# Interface changes in a minibinder against a FAS1 domain of mouse Stabilin-1

Target, Stabilin-1 FAS1 domain (Mus musculus): YGDIIQELEANAHFSAFSQWFKNSSITLPADSRVTALVPSESAIRRLSLEDQAFWLQPKMLPELARAHFLQGAFSEEELARLNGQQVATLSATTRWQIHNISGKVWVQNATVDVPDLLATNGILHIVSQVL

Starting minibinder: SAIRRFMNRVFSGVFEPVLARAGRRRRRRLRRRFRRKFRRIFRRFIRGEFDDYEEFAEEVRELLEELEEEVDQ

Structure prediction before any mutation:
Amino acid sequence: YGDIIQELEANAHFSAFSQWFKNSSITLPADSRVTALVPSESAIRRLSLEDQAFWLQPKMLPELARAHFLQGAFSEEELARLNGQQVATLSATTRWQIHNISGKVWVQNATVDVPDLLATNGILHIVSQVL
Amino acid sequence: SAIRRFMNRVFSGVFEPVLARAGRRRRRRLRRRFRRKFRRIFRRFIRGEFDDYEEFAEEVRELLEELEEEVDQ
């Protein structure tokens, strides 16, 4: 498997998020690992027109993208152990609350649906909502 | 709306950790006051009164420093 960017580009299930990431022009840290929280294609299609108009502005898309990367590589099991705690994102203004409810891991209001997709510089999870 | 959710998310991520260090009564008063101050900055951002997100984030950081000073008293 490749790095996060290579994995985002290689998988058709990441097509829309990969395009958001590319258009955001953000960079990932060179010397540390991250967790990519990739919304499913259906989660992206469920965004209202108002939400799309807000987030797709050039000044906002980078912050949306940054919020989908946790600082550090967390497996689903590691996230489950963080129940009740917040985890920092690449956005300076955004942290996510982690919940473990009957074995189901939530990041803020999204469930982890397809966990533990590996990359050389981190881990990817498919999540049920745009964060 | 995405705008309101984003506003609340920024407030929660930036200010609530510092508010948590205050006692319960003081926390409630400070939260109300700083939420109002933050909303003014946020409205300016939405109206396009900042050149970029980094300028907005700097104003938010300055407000956070004000809160930190209040909590430390």

The site combined a hydrophobic patch on the target's helices (F54, W55, M60) with neighboring loop and strand residues (T93, W96), bordered by the charged D51, K59 and E63. The binder's first helix ran from target D51 to T93, its second met F54, K59 and M60, and its third reached E63 and T93.

All complexes were modeled, and the binding outcomes drawn from them were predictions rather than measurements. Each candidate was made from, and compared with, the incumbent, the best design up to that point.

## A2V/I3T/R5M

At the start of the binder's first helix, A2 lay against target D51, F54 and W55, with a backbone hydrogen bond to D51. Binder I3 touched target F54, and R5 formed a salt bridge with target D51. The takeaway for A2V/I3T/R5M was that predicted binding deteriorated sharply, and the starting design was retained. No reliable pose emerged. Branched valine may have crowded the space around position 2, although the changes were not separated.

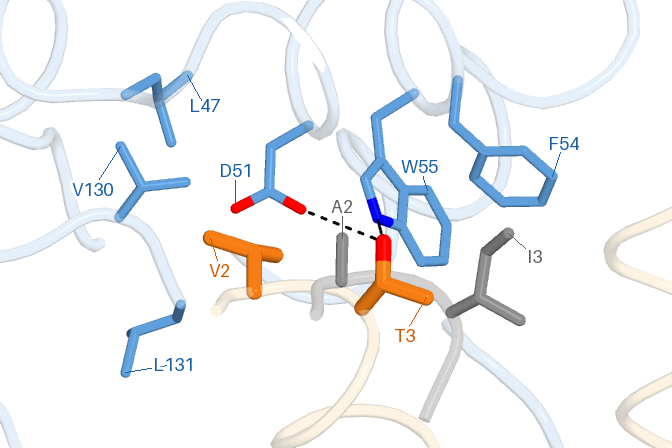
A2V and I3T beside target D51, F54 and W55, with old side chains in gray, new ones in orange and target residues in blue. Dashes in these pictures mark polar contacts in a single prediction; only those that persist from model to model count as bonds in the text.

## I3P

Binder I3 rested on target F54. The likely effect of I3P was that binding became neither stronger nor weaker, so the change was not kept. Proline still touched F54. Its ring is nonpolar and is often tolerated in the first turn of a helix, which may explain the even exchange.

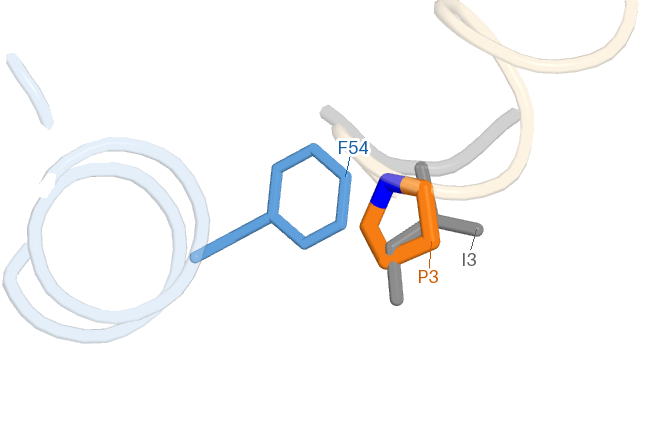
I3P beside target F54.

## F6Y

Binder F6, in the first helix, sat among target F54, W55 and M60. Following F6Y, the modeled complex showed impaired binding, and the candidate was dropped. The binder could not be placed with confidence. Tyrosine adds only a hydroxyl, suggesting that extra length or polarity was costly in this hydrophobic patch.

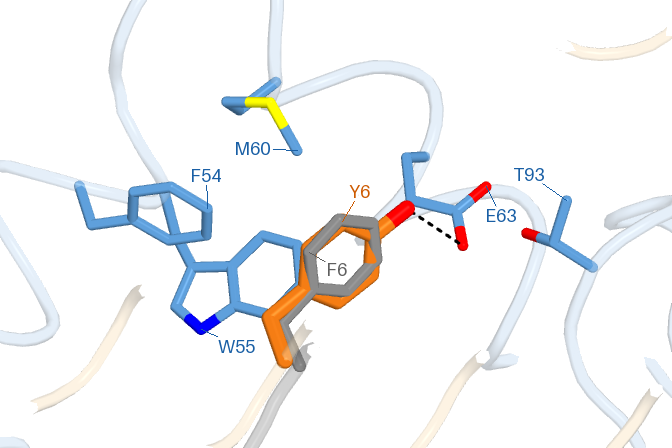
F6Y with target F54, W55, M60, E63 and T93.

## F6M/V14T/Y53F

Binder F6 covered the hydrophobic patch, and V14, farther along the same helix, touched target T93. In the third helix, Y53 met target E63 and hydrogen-bonded to T93. For F6M/V14T/Y53F, the upshot was a large loss of predicted binding, and the incumbent stood. No dependable pose was obtained. Phenylalanine lacks tyrosine's hydrogen-bonding hydroxyl, but the flexible methionine or polar threonine could also have contributed.

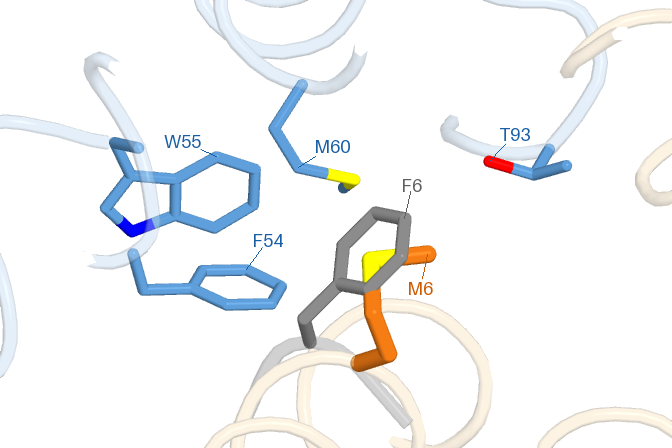
F6M with target F54, W55, M60 and T93.

## V10Q/F45L/I46W

Binder V10, in the first helix, touched target T93. In the second helix, F45 lay against target K59 and M60, with a backbone hydrogen bond to K59, and I46 met target F54. The expected effect of V10Q/F45L/I46W was much weaker binding, and the candidate was discarded. Its placement was uncertain. A polar glutamine, a smaller leucine and a bulky tryptophan could each have disturbed nonpolar packing.

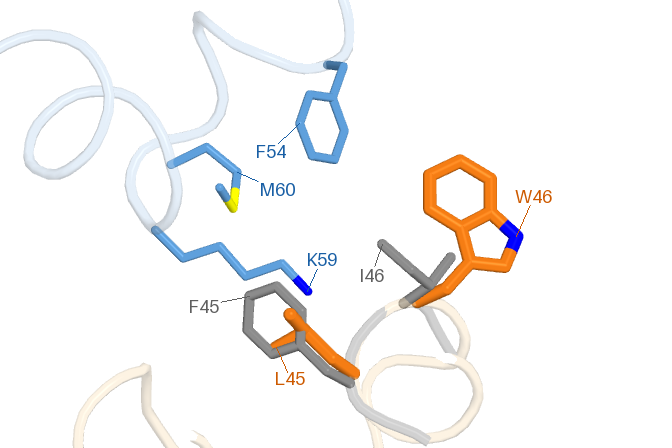
F45L and I46W, overlaid on the earlier design's pose, with target F54, K59 and M60.

## V10H

Binder V10 had target T93 as its partner. Following V10H, predicted binding was severely impaired, so valine stayed. The model gave no convincing arrangement of the complex. This single change suggested that the surface at T93 suited a compact aliphatic group better than a larger, polar ring.

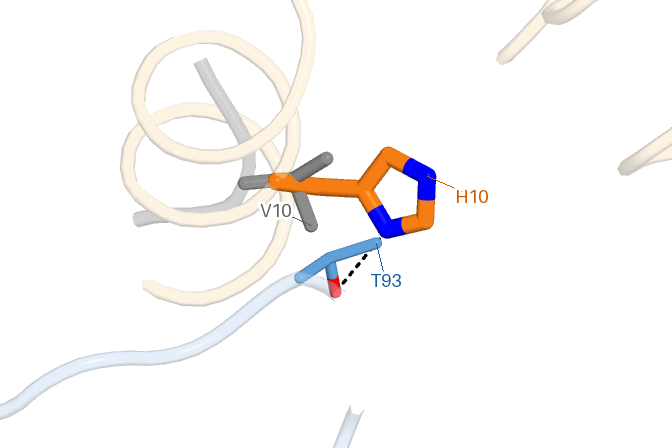
V10H beside target T93.

## R5Q

Binder R5 paired with the negative charge of target D51. The takeaway for R5Q was that predicted binding held steady, and the incumbent remained. Glutamine made no persistent contact with the target. The salt bridge therefore seemed to contribute little, as is common for ion pairs exposed to water.

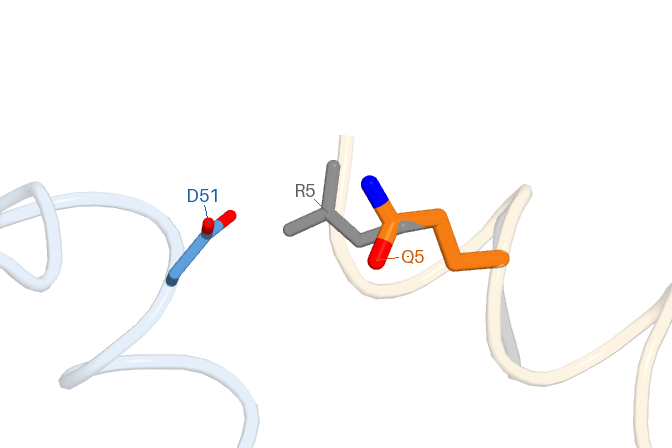
R5Q beside target D51.

## I3M/V10P/Y53R

Binder I3 touched target F54, V10 touched T93, and Y53 spanned target E63 and T93. The likely effect of I3M/V10P/Y53R was that binding became far weaker, and none of the changes was kept. No trustworthy pose was found. Proline at position 10 may have disrupted the first helix from within, though losing the ring at position 53 was another possible cause.

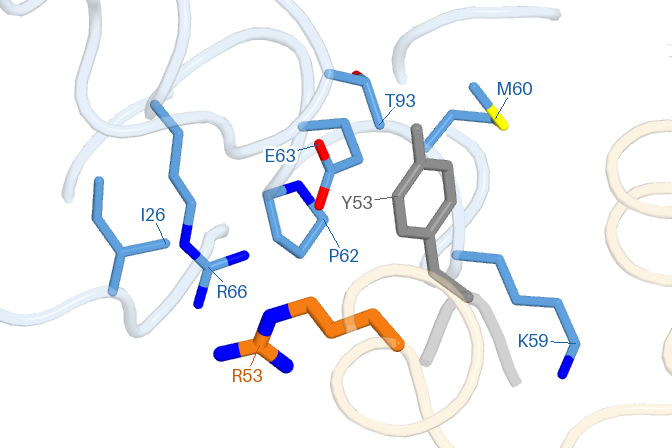
Y53R with target residues including M60, E63, R66 and T93.

## A2K

The small binder residue A2 was tucked against target D51, F54 and W55. Following A2K, the complex showed greatly impaired computed binding, and alanine was retained. The binder's position was unresolved. Lysine could in principle pair with D51, but its long, charged side chain probably fitted poorly where a methyl group had sat.

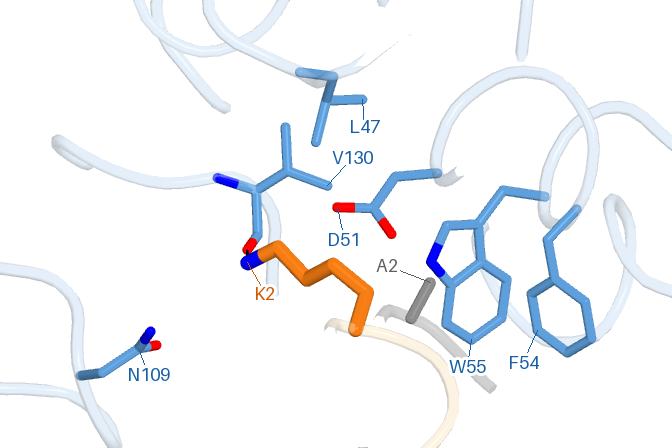
A2K with target L47, D51, F54, W55, N109 and V130.

## R5Y

This change replaced binder R5, the salt-bridge partner of target D51, with an aromatic residue. For R5Y, the prediction was that binding held about level, and the starting design remained the incumbent. Tyrosine leaned on target L131 instead. Together with R5Q, this suggested that position 5 did not need a positive charge.

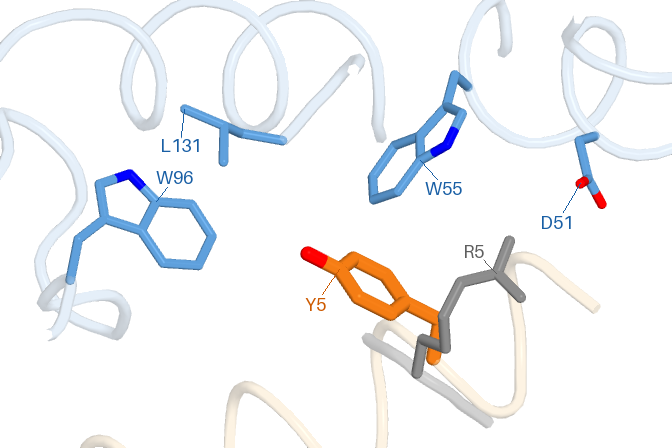
R5Y with target D51, W55, W96 and L131.

## R9N

Binder R9 extended from the first helix across target W55, T94 and W96 and hydrogen-bonded to the backbone of L131. The likely effect of R9N was that binding became much stronger, and this candidate became the incumbent.

Asparagine kept the contact with target W96 and formed a hydrogen bond to Q108. Elsewhere, binder A2 lost contact with target F54, and R5 lost its salt bridge. A short, neutral amide may have avoided the cost of confining and partly burying a flexible, charged arginine. Touching more of the target had evidently not made arginine the better fit.

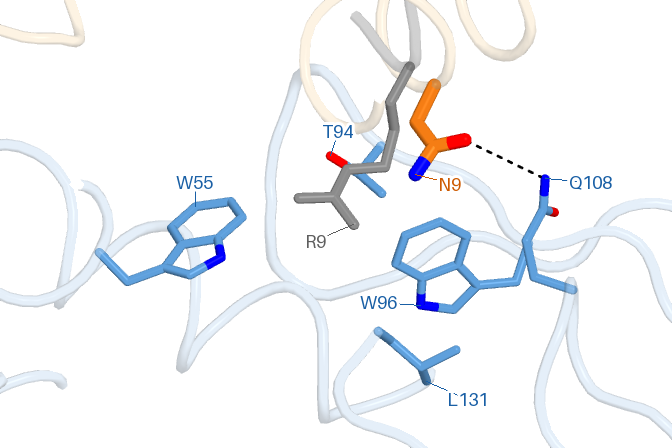
R9N with target W55, T94, W96, Q108 and L131.

## A2W/V10L/A57Y

In the R9N incumbent, binder A2 touched target D51 and W55, and V10 touched T93, which A57 of the third helix only grazed. Following A2W/V10L/A57Y, modeled binding was severely impaired, and the candidate was set aside.

Tryptophan additionally reached target L47, F54, L64, V130 and L131, while binder Y57 settled on T93. However, binder L10 scarcely reached T93, V14 left it, and F6 lost target F54 and W55. The larger side chains may have gained their contacts by prying the first helix from its seat.

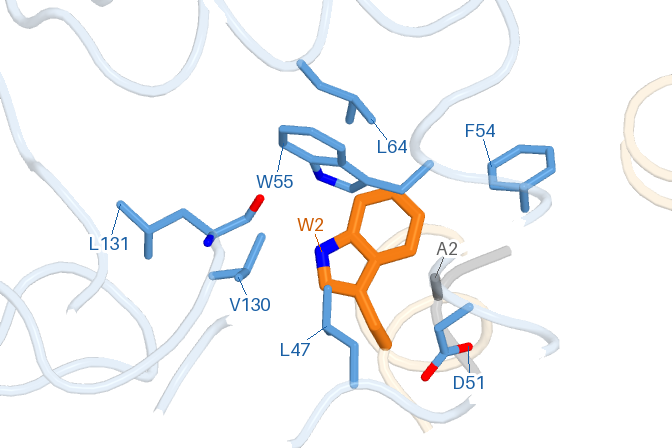
A2W with target L47, D51, F54, W55, L64, V130 and L131.

## V10K/F45H/Y53Q

Binder V10 and Y53 both met target T93, while F45 covered target K59 and M60. The takeaway for V10K/F45H/Y53Q was that predicted binding deteriorated greatly, leaving the incumbent in place. The complex had no well-defined pose. Each change made a packing residue more polar, which plausibly eroded the binder's hydrophobic face.

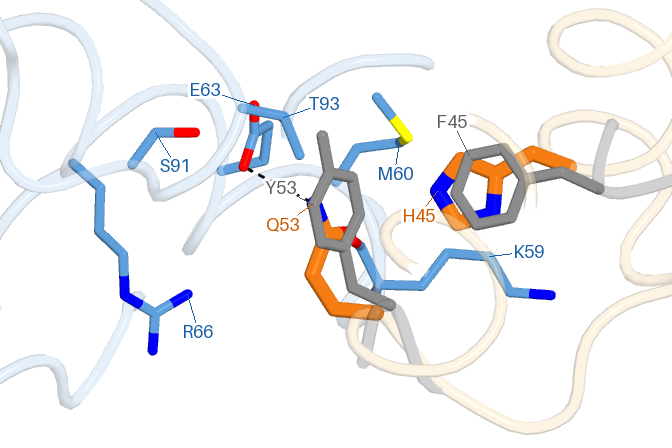
Y53Q and F45H with target K59, M60, E63, R66 and T93.

## V14F

Binder V14 rested against target T93. The expected effect of V14F was much weaker binding, so valine was kept. Phenylalanine still touched T93 and also reached target A92, so the contacts did not explain the loss. The large ring may have been hard to accommodate against this loop.

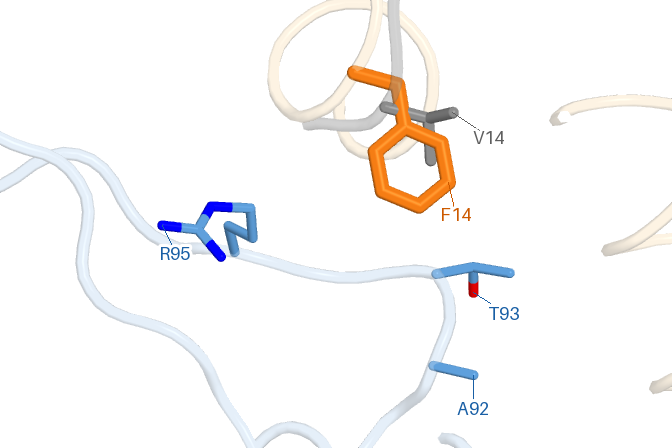
V14F with target A92, T93 and R95.

## R5V/N9G/F45M

Binder R5 now only brushed target N109 and Q129, N9 engaged target W96 and Q108, and F45 lay on K59 and M60. Following R5V/N9G/F45M, the modeled complex showed heavily impaired binding, and the changes were dropped.

The binder shifted. Its V5 met target W96, N109 and L131, G9 made only glancing contacts, and M45 touched target F54 and M60, both of which binder F6 lost. Glycine removed the amide and may have loosened the helix, but its share of the loss was not isolated.

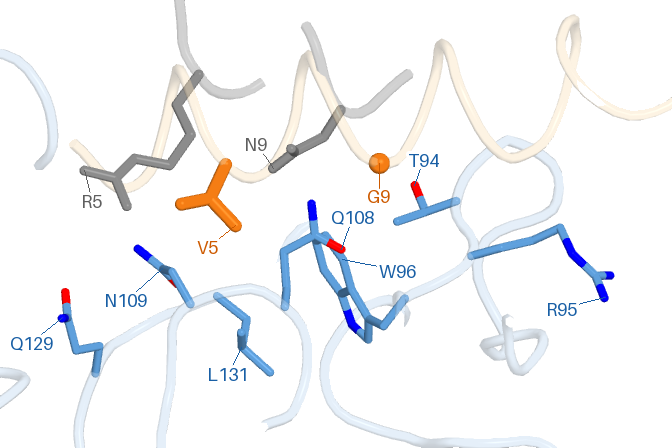
R5V and N9G with target residues including W96, Q108, N109 and L131.

## F45L

Binder F45 contacted target K59 and M60 and made a backbone hydrogen bond to K59. For F45L, the upshot was that predicted binding deteriorated, and the incumbent stood. Leucine retained only M60, while binder loop residue F50 took over the backbone hydrogen bond to K59. Binder A2 also lost target W55. In this setting, the smaller side chain probably covered the patch less well.

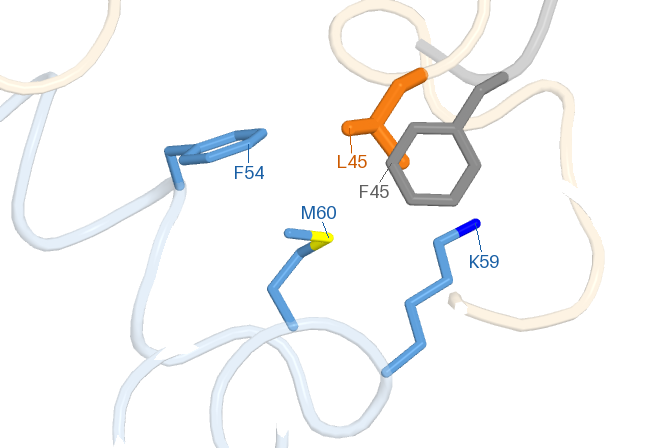
F45L with target F54, K59 and M60.

## I3P/F6L/F45L

Binder I3 touched target F54, F6 sat among target F54, W55 and M60, and F45 met K59 and M60. The likely effect of I3P/F6L/F45L was that binding became much stronger. This candidate, which also carried R9N, became the incumbent.

Binder P3 rested on target F54, L6 on F54 and W55, and L45 on M60. Binder A2 regained target F54, and F50 made a backbone hydrogen bond to K59. Singly, I3P had been neutral in the starting design and F45L unfavorable after R9N, while F6L was never examined alone. The two leucines may have let the helices settle together over the patch, but no single change could be credited.

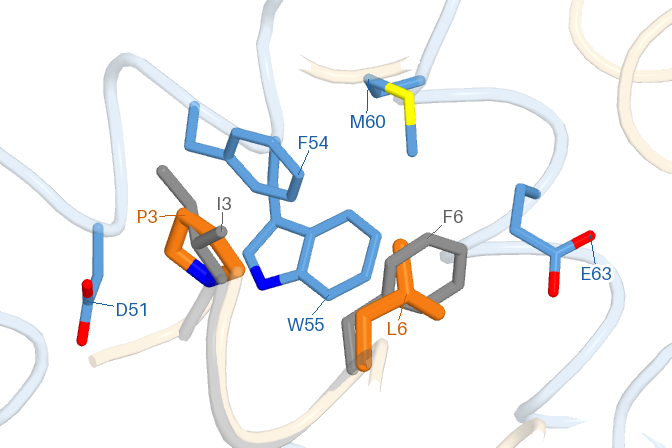
F6L and I3P with target D51, F54, W55, M60 and E63.

## A2Y

Binder A2 again lay against target D51, F54 and W55. Following A2Y, computed binding was severely impaired, and alanine stayed. Tyrosine kept those contacts, added target L64 and L131, and hydrogen-bonded to the L131 backbone, but binder L6 lost target W55. As in the candidate containing A2W, bulk at position 2 appeared to compromise packing at position 6.

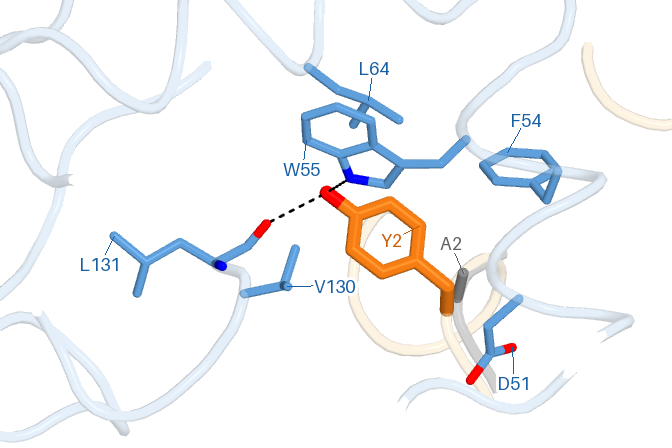
A2Y with target D51, F54, W55, L64, V130 and L131.

## I3P/F6L/R9N/F45L

The best design overall carried I3P/F6L/R9N/F45L. It was predicted to bind far better than the starting design, and its interface was modeled with confidence.

Final minibinder: SAPRRLMNNVFSGVFEPVLARAGRRRRRRLRRRFRRKFRRIFRRLIRGEFDDYEEFAEEVRELLEELEEEVDQ

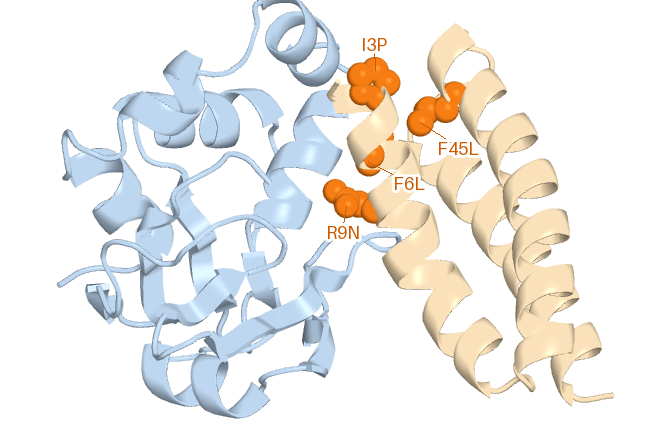
The final complex, with the target in pale blue, the binder in pale orange and side chains that differ from the start as orange spheres.

The predictions favored modestly sized nonpolar side chains over the target's hydrophobic patch. Binder A2 and L6 met target F54 and W55, P3 and I46 met F54, and L45 met M60. The leucines were favored as part of a combination that included P3. Binder A2 and F50 added backbone hydrogen bonds to target D51 and K59, respectively.

Around target T93, the favored design kept compact valines at binder positions 10 and 14 and a hydrogen-bonding Y53, which also touched target M60 and E63. Nearby, binder E54 formed a salt bridge with target R66, whose value was untested. At binder position 9, short, neutral asparagine against target W96 was strongly preferred to arginine, although its hydrogen bond to Q108 was not evident in the final model. Position 5 tolerated glutamine or tyrosine.

The predictions disfavored enlarging binder A2, placing tyrosine at position 6, putting histidine at 10 or phenylalanine at 14, and introducing F45L alone. Overall, they favored a close fit of compact side chains over bulky ones that reached more of the target.